An exposed β-strand poses an awkward chemical problem for an antibody. Its backbone offers hydrogen bonds, but only to a partner that lines up closely alongside it, and that partner's side chains must then fit whatever lies nearby. The target here, an anti-sigma factor antagonist from Actinomycetes, presented such a strand next to a helix. Nothing below was tested in the laboratory: the structures and outcomes are all computational predictions.

Target sequence: MSPLQITVRNAASGPVLGIIGELDHTTAPQLRDLLATLTLQPGQRLVLDLGRMQFCDSSGITALIVARNHALAAQADITLAAVPAHTLRVLHIVGLDQVFRLNPDSQAATQP

Starting antibody Fv: VH: EVQLVESGGGLVKPGGSLKLSCAASGFSFSKYWMSWVRQTPEKRLEWVAMINPKGNTLYYPDSVKGRFTISRDNAKNTLYLQMSSLRSEDTAMYYCARLEEKKTIAYWGQGTLVTVSA VL: DIQMTQSPASQSASLGESVTITCLASQTVKKHVAWYQQKPGKSPQLLIYAGDKLADGVPSRFSGSGSGTKFSFKISSLQAEDFVSYYCQQYTQIGFTFGGGTKLEIK

Co-folded model of the target and the binder:
């Protein structure tokens, strides 16, 4: 079993990626490679559901930034959903809570 | 000769759980994307899950709403579908499918029937 | 999800005739459309991929055309074994969607 699993769903707003397990230096390339295969259309929303993410270090946060850049390059937006409390504290400390759109609930994140 | 053989279907009450298996042979299982596709009593075909060769990227339509989990065991050449919180609208013939490079389906199993009824 | 609207839902025809089945995609799928045949009690079988390319071993009386949002599937010179069900499928994005199917019945 891989230390990181990524689930992909097609919601009405756009793709939803569920991040399950550990997002770190070793596993971040898996998310980057998946992003390269996604076709986002203008006006869509990329949702990253972090509710089952068990670990996220600086490499993981960098991968989240890469996901945002990927969405913006496609003229789509991005939302981080269900961010674990420890990761949310880190985002707040470094000011990235001002950079990312955050939603506590992944299903609500797919709404307009 | 590519063979896909599903098993594990049956009758289950709403809210219940069921795990389907698909035994694969005749090809290098670990090299292929795999999928589950179901056919309802109304004969509609619906994709319900897809998994990459390594088994670490899992794809679902919104209609299964986190109730289904696809997995694979490459050492056993077996694909799985764990279904939970089953509803009557999940009643269908479930097919195991090997995805070709362009994501068409040239190889389907015979199917296993899942019936969800009170 | 990209919706695939397949028509007609059923069609009657005689041996030797030609029929055309259509699928409309809710947004462009380029040429990423496949067509399947399904005989009663059997799993679907791939006939056409990439909009117009025949799968190996498929008779030339089957053909496909179209791109973007509108796709057609044609059977020329209908044979007795052709009176079964047909489905389109888009595969342009993550996941697949299928048309609702067309049952072809002999007159």

H: and L: mark the antibody's heavy and light chains, each numbered sequentially rather than by an antibody scheme. Residues without a prefix belong to the target.

In the starting model, H:N56 and H:L58 of CDR-H2 and the framework residue H:Y60 paired their backbones with the target strand at I6 and V8. H:T57 and H:Y59 rested against L34 on the helix, while L:I94 of CDR-L3 met V8 and L38. Each trial modified the best design so far, called the template.

Applied to this binder, H:N56K in trial 1 was predicted to be highly detrimental to binding. The asparagine had paired with I6 while lying against Q30 and hydrogen-bonding to it. The lysine variant could not be placed reliably, perhaps because a long, charged side chain was a poor replacement for a compact amide.

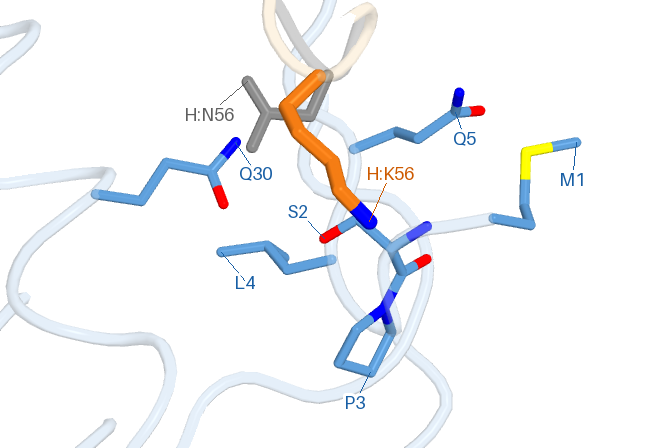
H:N56K overlaid on the template's pose near S2, Q5 and Q30, with the old side chain gray, the new one orange and target residues blue. Here and below, any dashes link polar atoms that lie close in one sampled model; the description keeps to bonds found in a majority of the models.

With H:L99N and H:E101S in trial 2, the antibody was predicted to bind more tightly, and this became the template. Neither CDR-H3 position held a lasting contact with the target before or after, and H:N56 lost its side-chain hydrogen bond to Q30. The contacts did not explain the gain, and neither substitution could be credited alone.

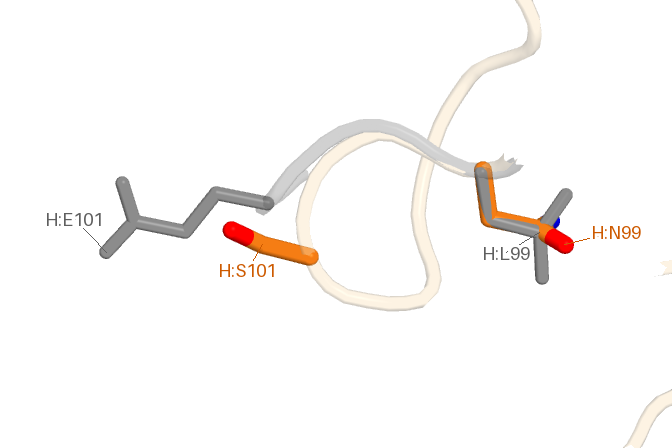
H:L99N and H:E101S, with no target residue near enough to draw.

In trial 3, H:W33N was likely beneficial for predicted binding relative to the template, and it was carried forward. Neither tryptophan nor asparagine at this CDR-H1 position engaged the target steadily. H:N56 regained its hydrogen bond to Q30, however, so removing the bulky ring may have helped the neighboring CDR-H2 loop settle.

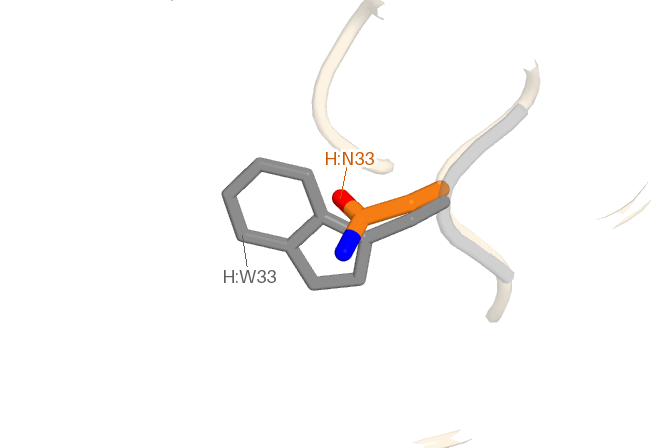
H:W33N, with no target residue within drawing range.

Applied together in trial 4, H:Y59W and L:G95R were predicted to weaken binding. Tryptophan lay against V8 as tyrosine had, and the arginine in CDR-L3 only grazed N10, like the glycine before it. The added bulk bought no new contact, though which substitution caused the loss was unclear.

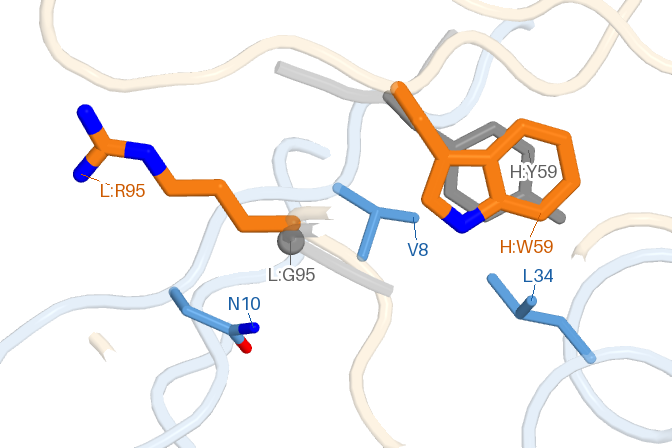
H:Y59W and L:G95R with V8, N10 and L34.

With H:T57W in trial 5, the modelled antibody appeared to bind far less tightly. Threonine had sat against L34, whereas the tryptophan variant had no dependable bound arrangement. Since this position lay between residues that paired with the target strand, a large rigid ring may have pushed the backbones apart.

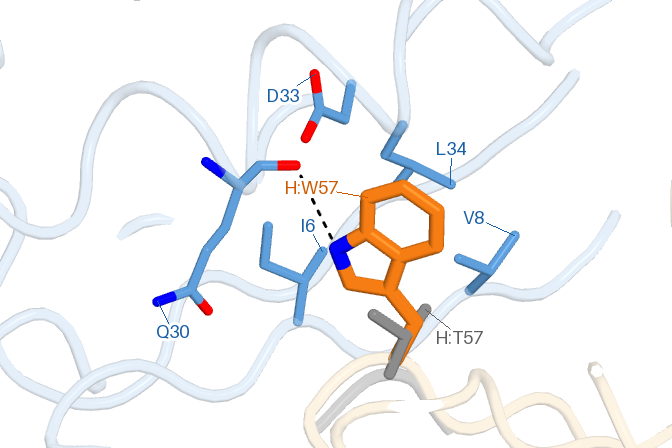
H:T57W among I6, V8, Q30, D33 and L34.

The pair in trial 6, H:N56H and L:G95F, was likely neutral for predicted binding, and the template stayed unchanged. Histidine kept the I6 pairing and a hydrogen bond to Q30, losing the backbone bond to Q30 but reaching S2. Phenylalanine spread over V8, R9 and N10, where glycine had hardly made contact. The extra contacts brought no net benefit, although opposing effects could have cancelled.

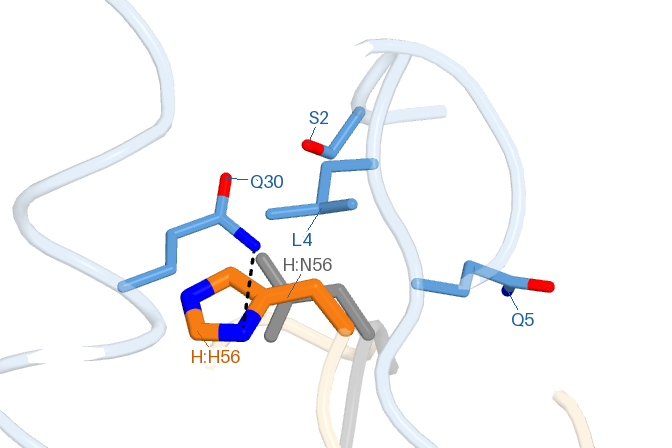
H:N56H beside S2, L4, Q5 and Q30.

Applied in trial 7, H:T57F was predicted to harm binding severely. Threonine's contact with L34 again gave way to a complex with no clear geometry. Together with the tryptophan result, this suggested too little room here for an aromatic ring.

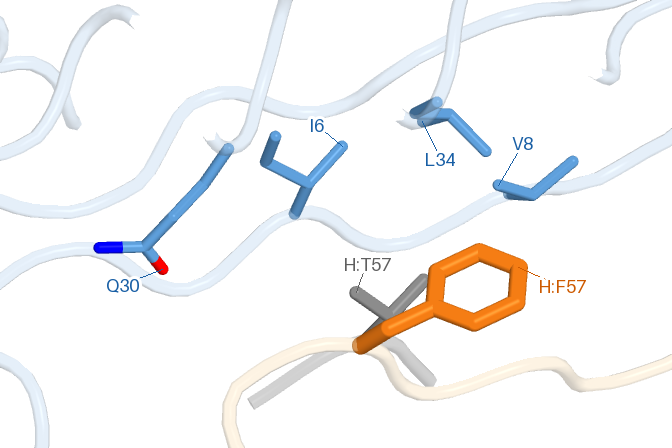
H:T57F with I6, V8, Q30 and L34.

With L:I94Q in trial 8, the antibody was expected to bind about as tightly, and the substitution was not kept. In this template the isoleucine made a backbone hydrogen bond to N10, and glutamine did the same. Such a bond need not depend on the side chain, which may explain the tolerance.

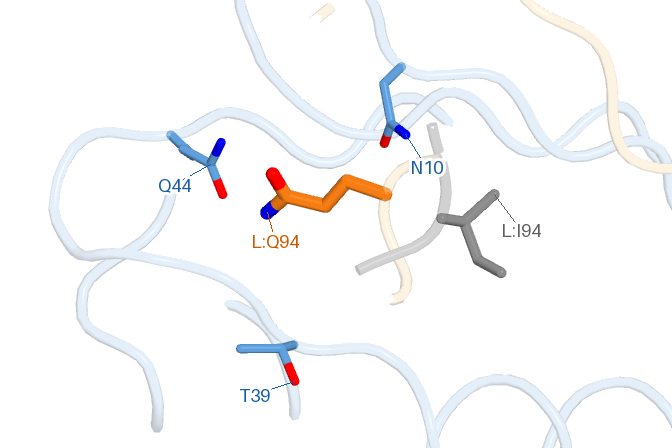
L:I94Q near N10, T39 and Q44.

In trial 9, H:Y59F was likely neutral for computed binding, so tyrosine stayed. Phenylalanine preserved the contact with V8 and also touched L34. The hydroxyl therefore seemed dispensable, as would suit a ring facing nonpolar side chains.

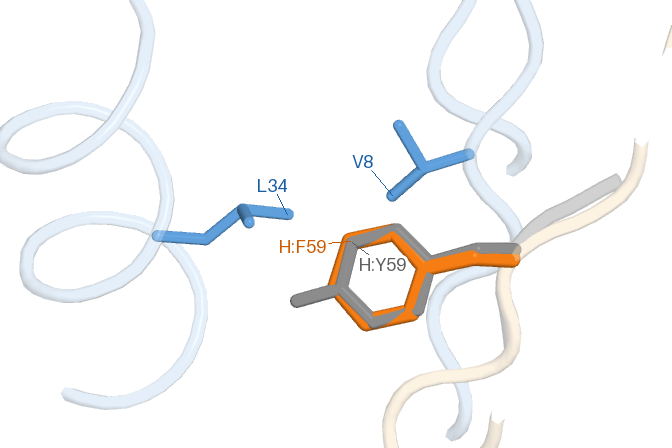
H:Y59F alongside V8 and L34.

Applied in trial 10, H:T57I was predicted to leave binding about the same, and it was not adopted. Isoleucine retained the L34 contact and extended to I6. Like threonine, it branches at the β-carbon, so a compact shape seemed to matter more here than a hydroxyl.

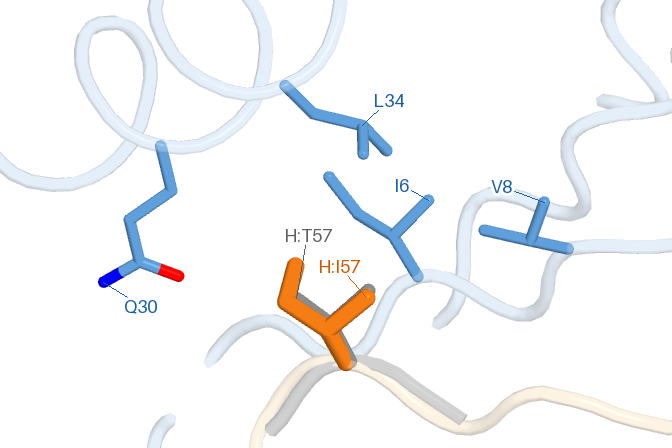
H:T57I amid I6, V8, Q30 and L34.

With H:T57A and H:L58N in trial 11, the antibody was predicted to bind much more weakly. Threonine had covered L34, and leucine had lain across T7 while its backbone paired with I6 and V8. The variant's position on the target was uncertain. Shortening one side chain and making the other polar may have removed packing that supported the strand pairing, but their effects were not separated.

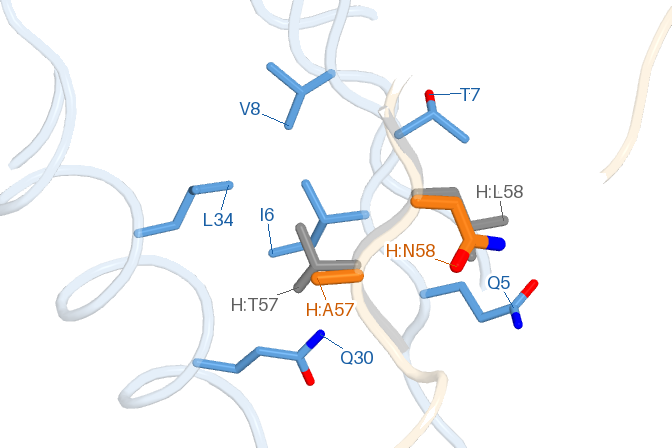
H:T57A and H:L58N overlaid on the template's pose, with Q5 through V8, Q30 and L34.

In trial 12, H:L58V was likely detrimental to modelled binding. Valine kept the pairing with I6 and V8 and the contact with T7, while H:T57 gained a hydrogen bond to Q30 and H:Y59 reached L34. These contacts did not account for the loss, though the shorter valine may have covered T7 less well.

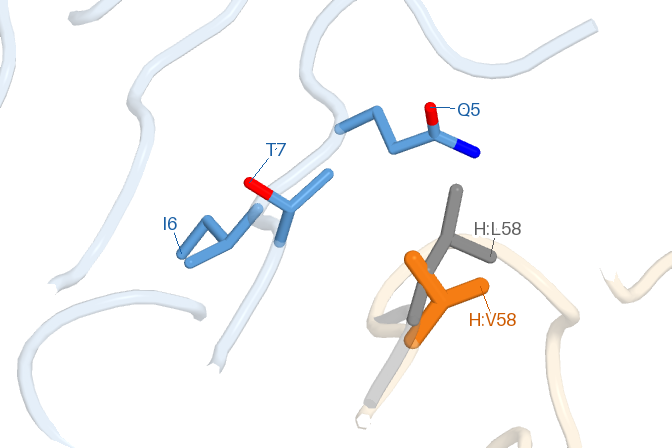
H:L58V next to Q5, I6 and T7.

Applied in trial 13, L:G95T was predicted to benefit binding, and it entered the template. Threonine only brushed N10, as glycine had, but the adjacent L:I94 now leaned against R9. Replacing a flexible glycine may have steadied CDR-L3 in a useful shape. Arginine and phenylalanine had been tried here only alongside other substitutions, so they offered no clean test of that idea.

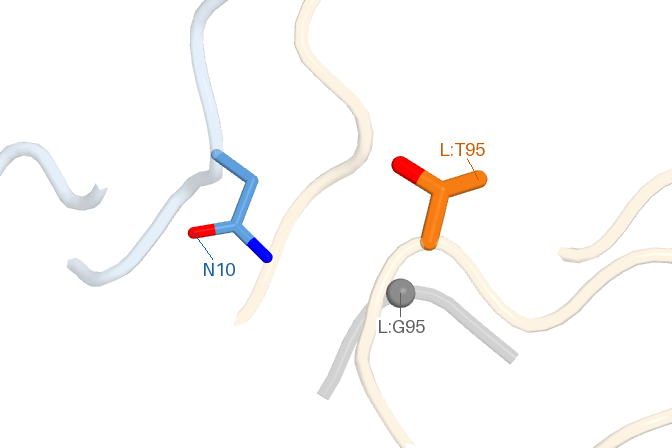
L:G95T beside N10.

With H:L58F and L:I94A in trial 14, the modelled antibody appeared to bind much less tightly. Phenylalanine kept leucine's strand pairing and T7 contact and added Q5. Alanine lost isoleucine's packing against V8 and R9 and its backbone bond to N10, merely skimming V8 and N10, although L:T95 gained a hydrogen bond to N10. Either the ring's bulk or the lost light-chain packing could have been responsible.

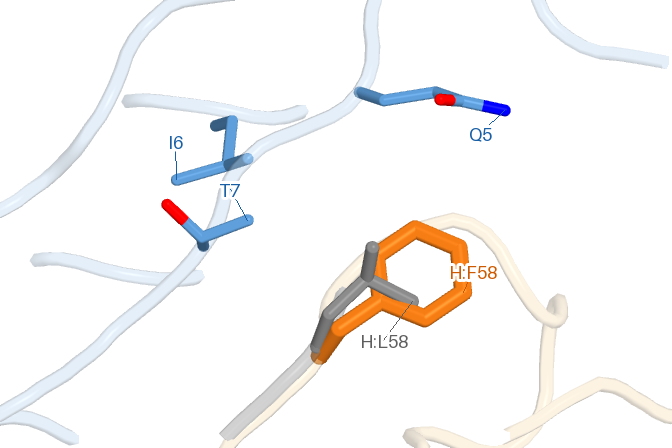
H:L58F with Q5, I6 and T7.

In trial 15, H:G55S with L:Q93K was likely detrimental to predicted binding. Serine preserved glycine's backbone hydrogen bond to Q5, and lysine traded glutamine's faint contact with N10 for a similarly faint one with Q41. The contacts offered no clear cause. The CDR-H2 turn may have preferred glycine, or the added charge may have been unwelcome.

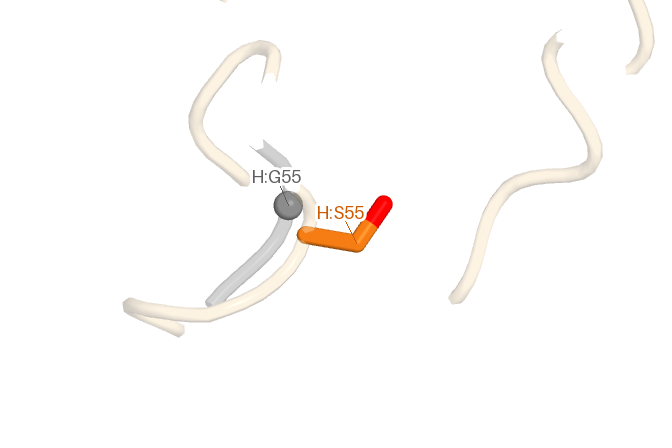
H:G55S, with no target residue close enough to show.

Applied together in trial 16, H:N56T and H:L58F were predicted to be very damaging to binding. The original residues had paired with the strand and rested against Q30 and T7, respectively, whereas the variant yielded no trustworthy complex. H:L58F had now appeared in two large losses, which cast suspicion on it without isolating it.

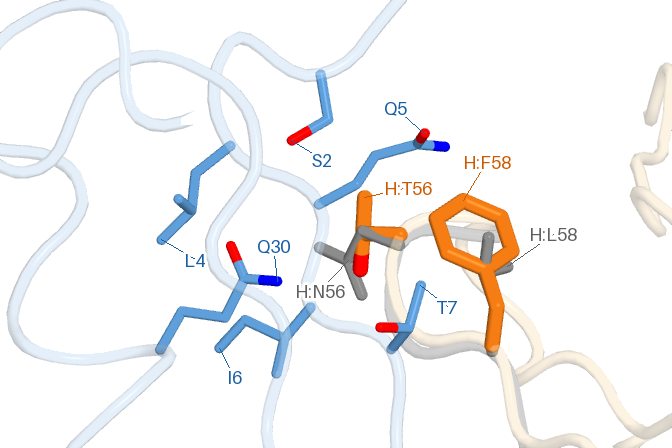
H:N56T and H:L58F overlaid on the template's pose, with S2, L4 through T7, and Q30.

With H:N56K in trial 17, now on the updated template, the antibody was again expected to bind far less tightly. This time lysine could be placed, and it kept asparagine's I6 pairing, backbone bond to Q30 and packing against Q30. The contacts left the penalty unexplained, though confining a flexible, charged side chain may have been costly.

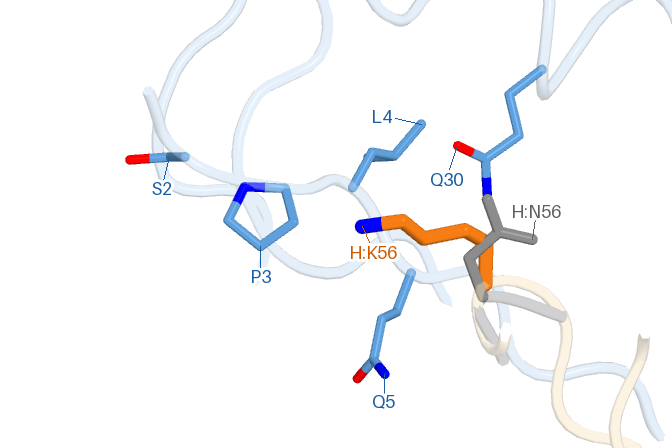
H:N56K near S2 through Q5 and Q30.

In trial 18, H:L58Y was likely very detrimental to computed binding. Leucine had covered T7 and paired with I6 and V8, but no convincing placement emerged with tyrosine. As a lone substitution, it gave cleaner evidence that an aromatic ring suited this position poorly.

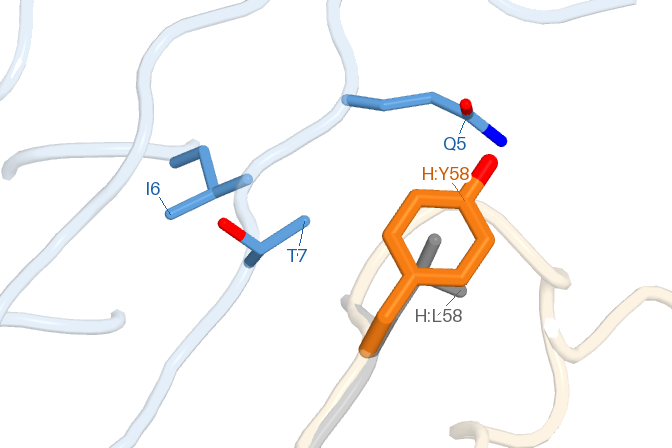
H:L58Y overlaid on the template's pose beside Q5, I6 and T7.

The best design overall came from trial 13. It carried H:W33N, H:L99N, H:E101S and L:G95T, and was predicted to bind far better than the starting antibody, with a confidently modelled interface.

Final sequence: VH: EVQLVESGGGLVKPGGSLKLSCAASGFSFSKYNMSWVRQTPEKRLEWVAMINPKGNTLYYPDSVKGRFTISRDNAKNTLYLQMSSLRSEDTAMYYCARNESKKTIAYWGQGTLVTVSA VL: DIQMTQSPASQSASLGESVTITCLASQTVKKHVAWYQQKPGKSPQLLIYAGDKLADGVPSRFSGSGSGTKFSFKISSLQAEDFVSYYCQQYTQITFTFGGGTKLEIK

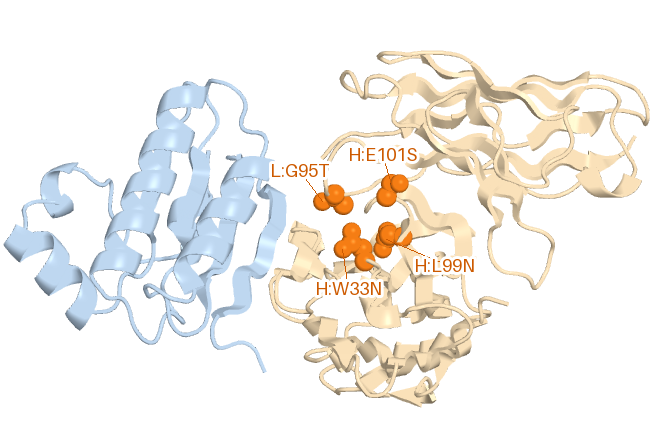
The whole final complex, with the target pale blue, the antibody pale orange and side chains that differ from the start as orange spheres.

The predictions favored a binder that paired its backbone with I6 and V8 through H:N56, H:L58 and H:Y60. Around that core, H:G55 hydrogen-bonded to Q5, H:D62 formed a salt bridge with R9, and L:I94 engaged V8, R9 and N10. The preferred side chains were asparagine at H:56 facing Q30, a compact β-branched threonine or isoleucine at H:57 against L34, leucine at H:58 over T7, and tyrosine or phenylalanine at H:59 against V8. Histidine at H:56 was tolerated in one paired trial, as was glutamine at L:94 on an earlier template.

The models disfavored lysine at H:56, aromatic rings at H:57 or H:58, and even the conservative valine at H:58. No substitution in CDR-H2 improved on the template. The predicted gains came instead from small polar residues at positions with little or no target contact, which favored keeping the strand-pairing segment intact and adjusting the loops around it.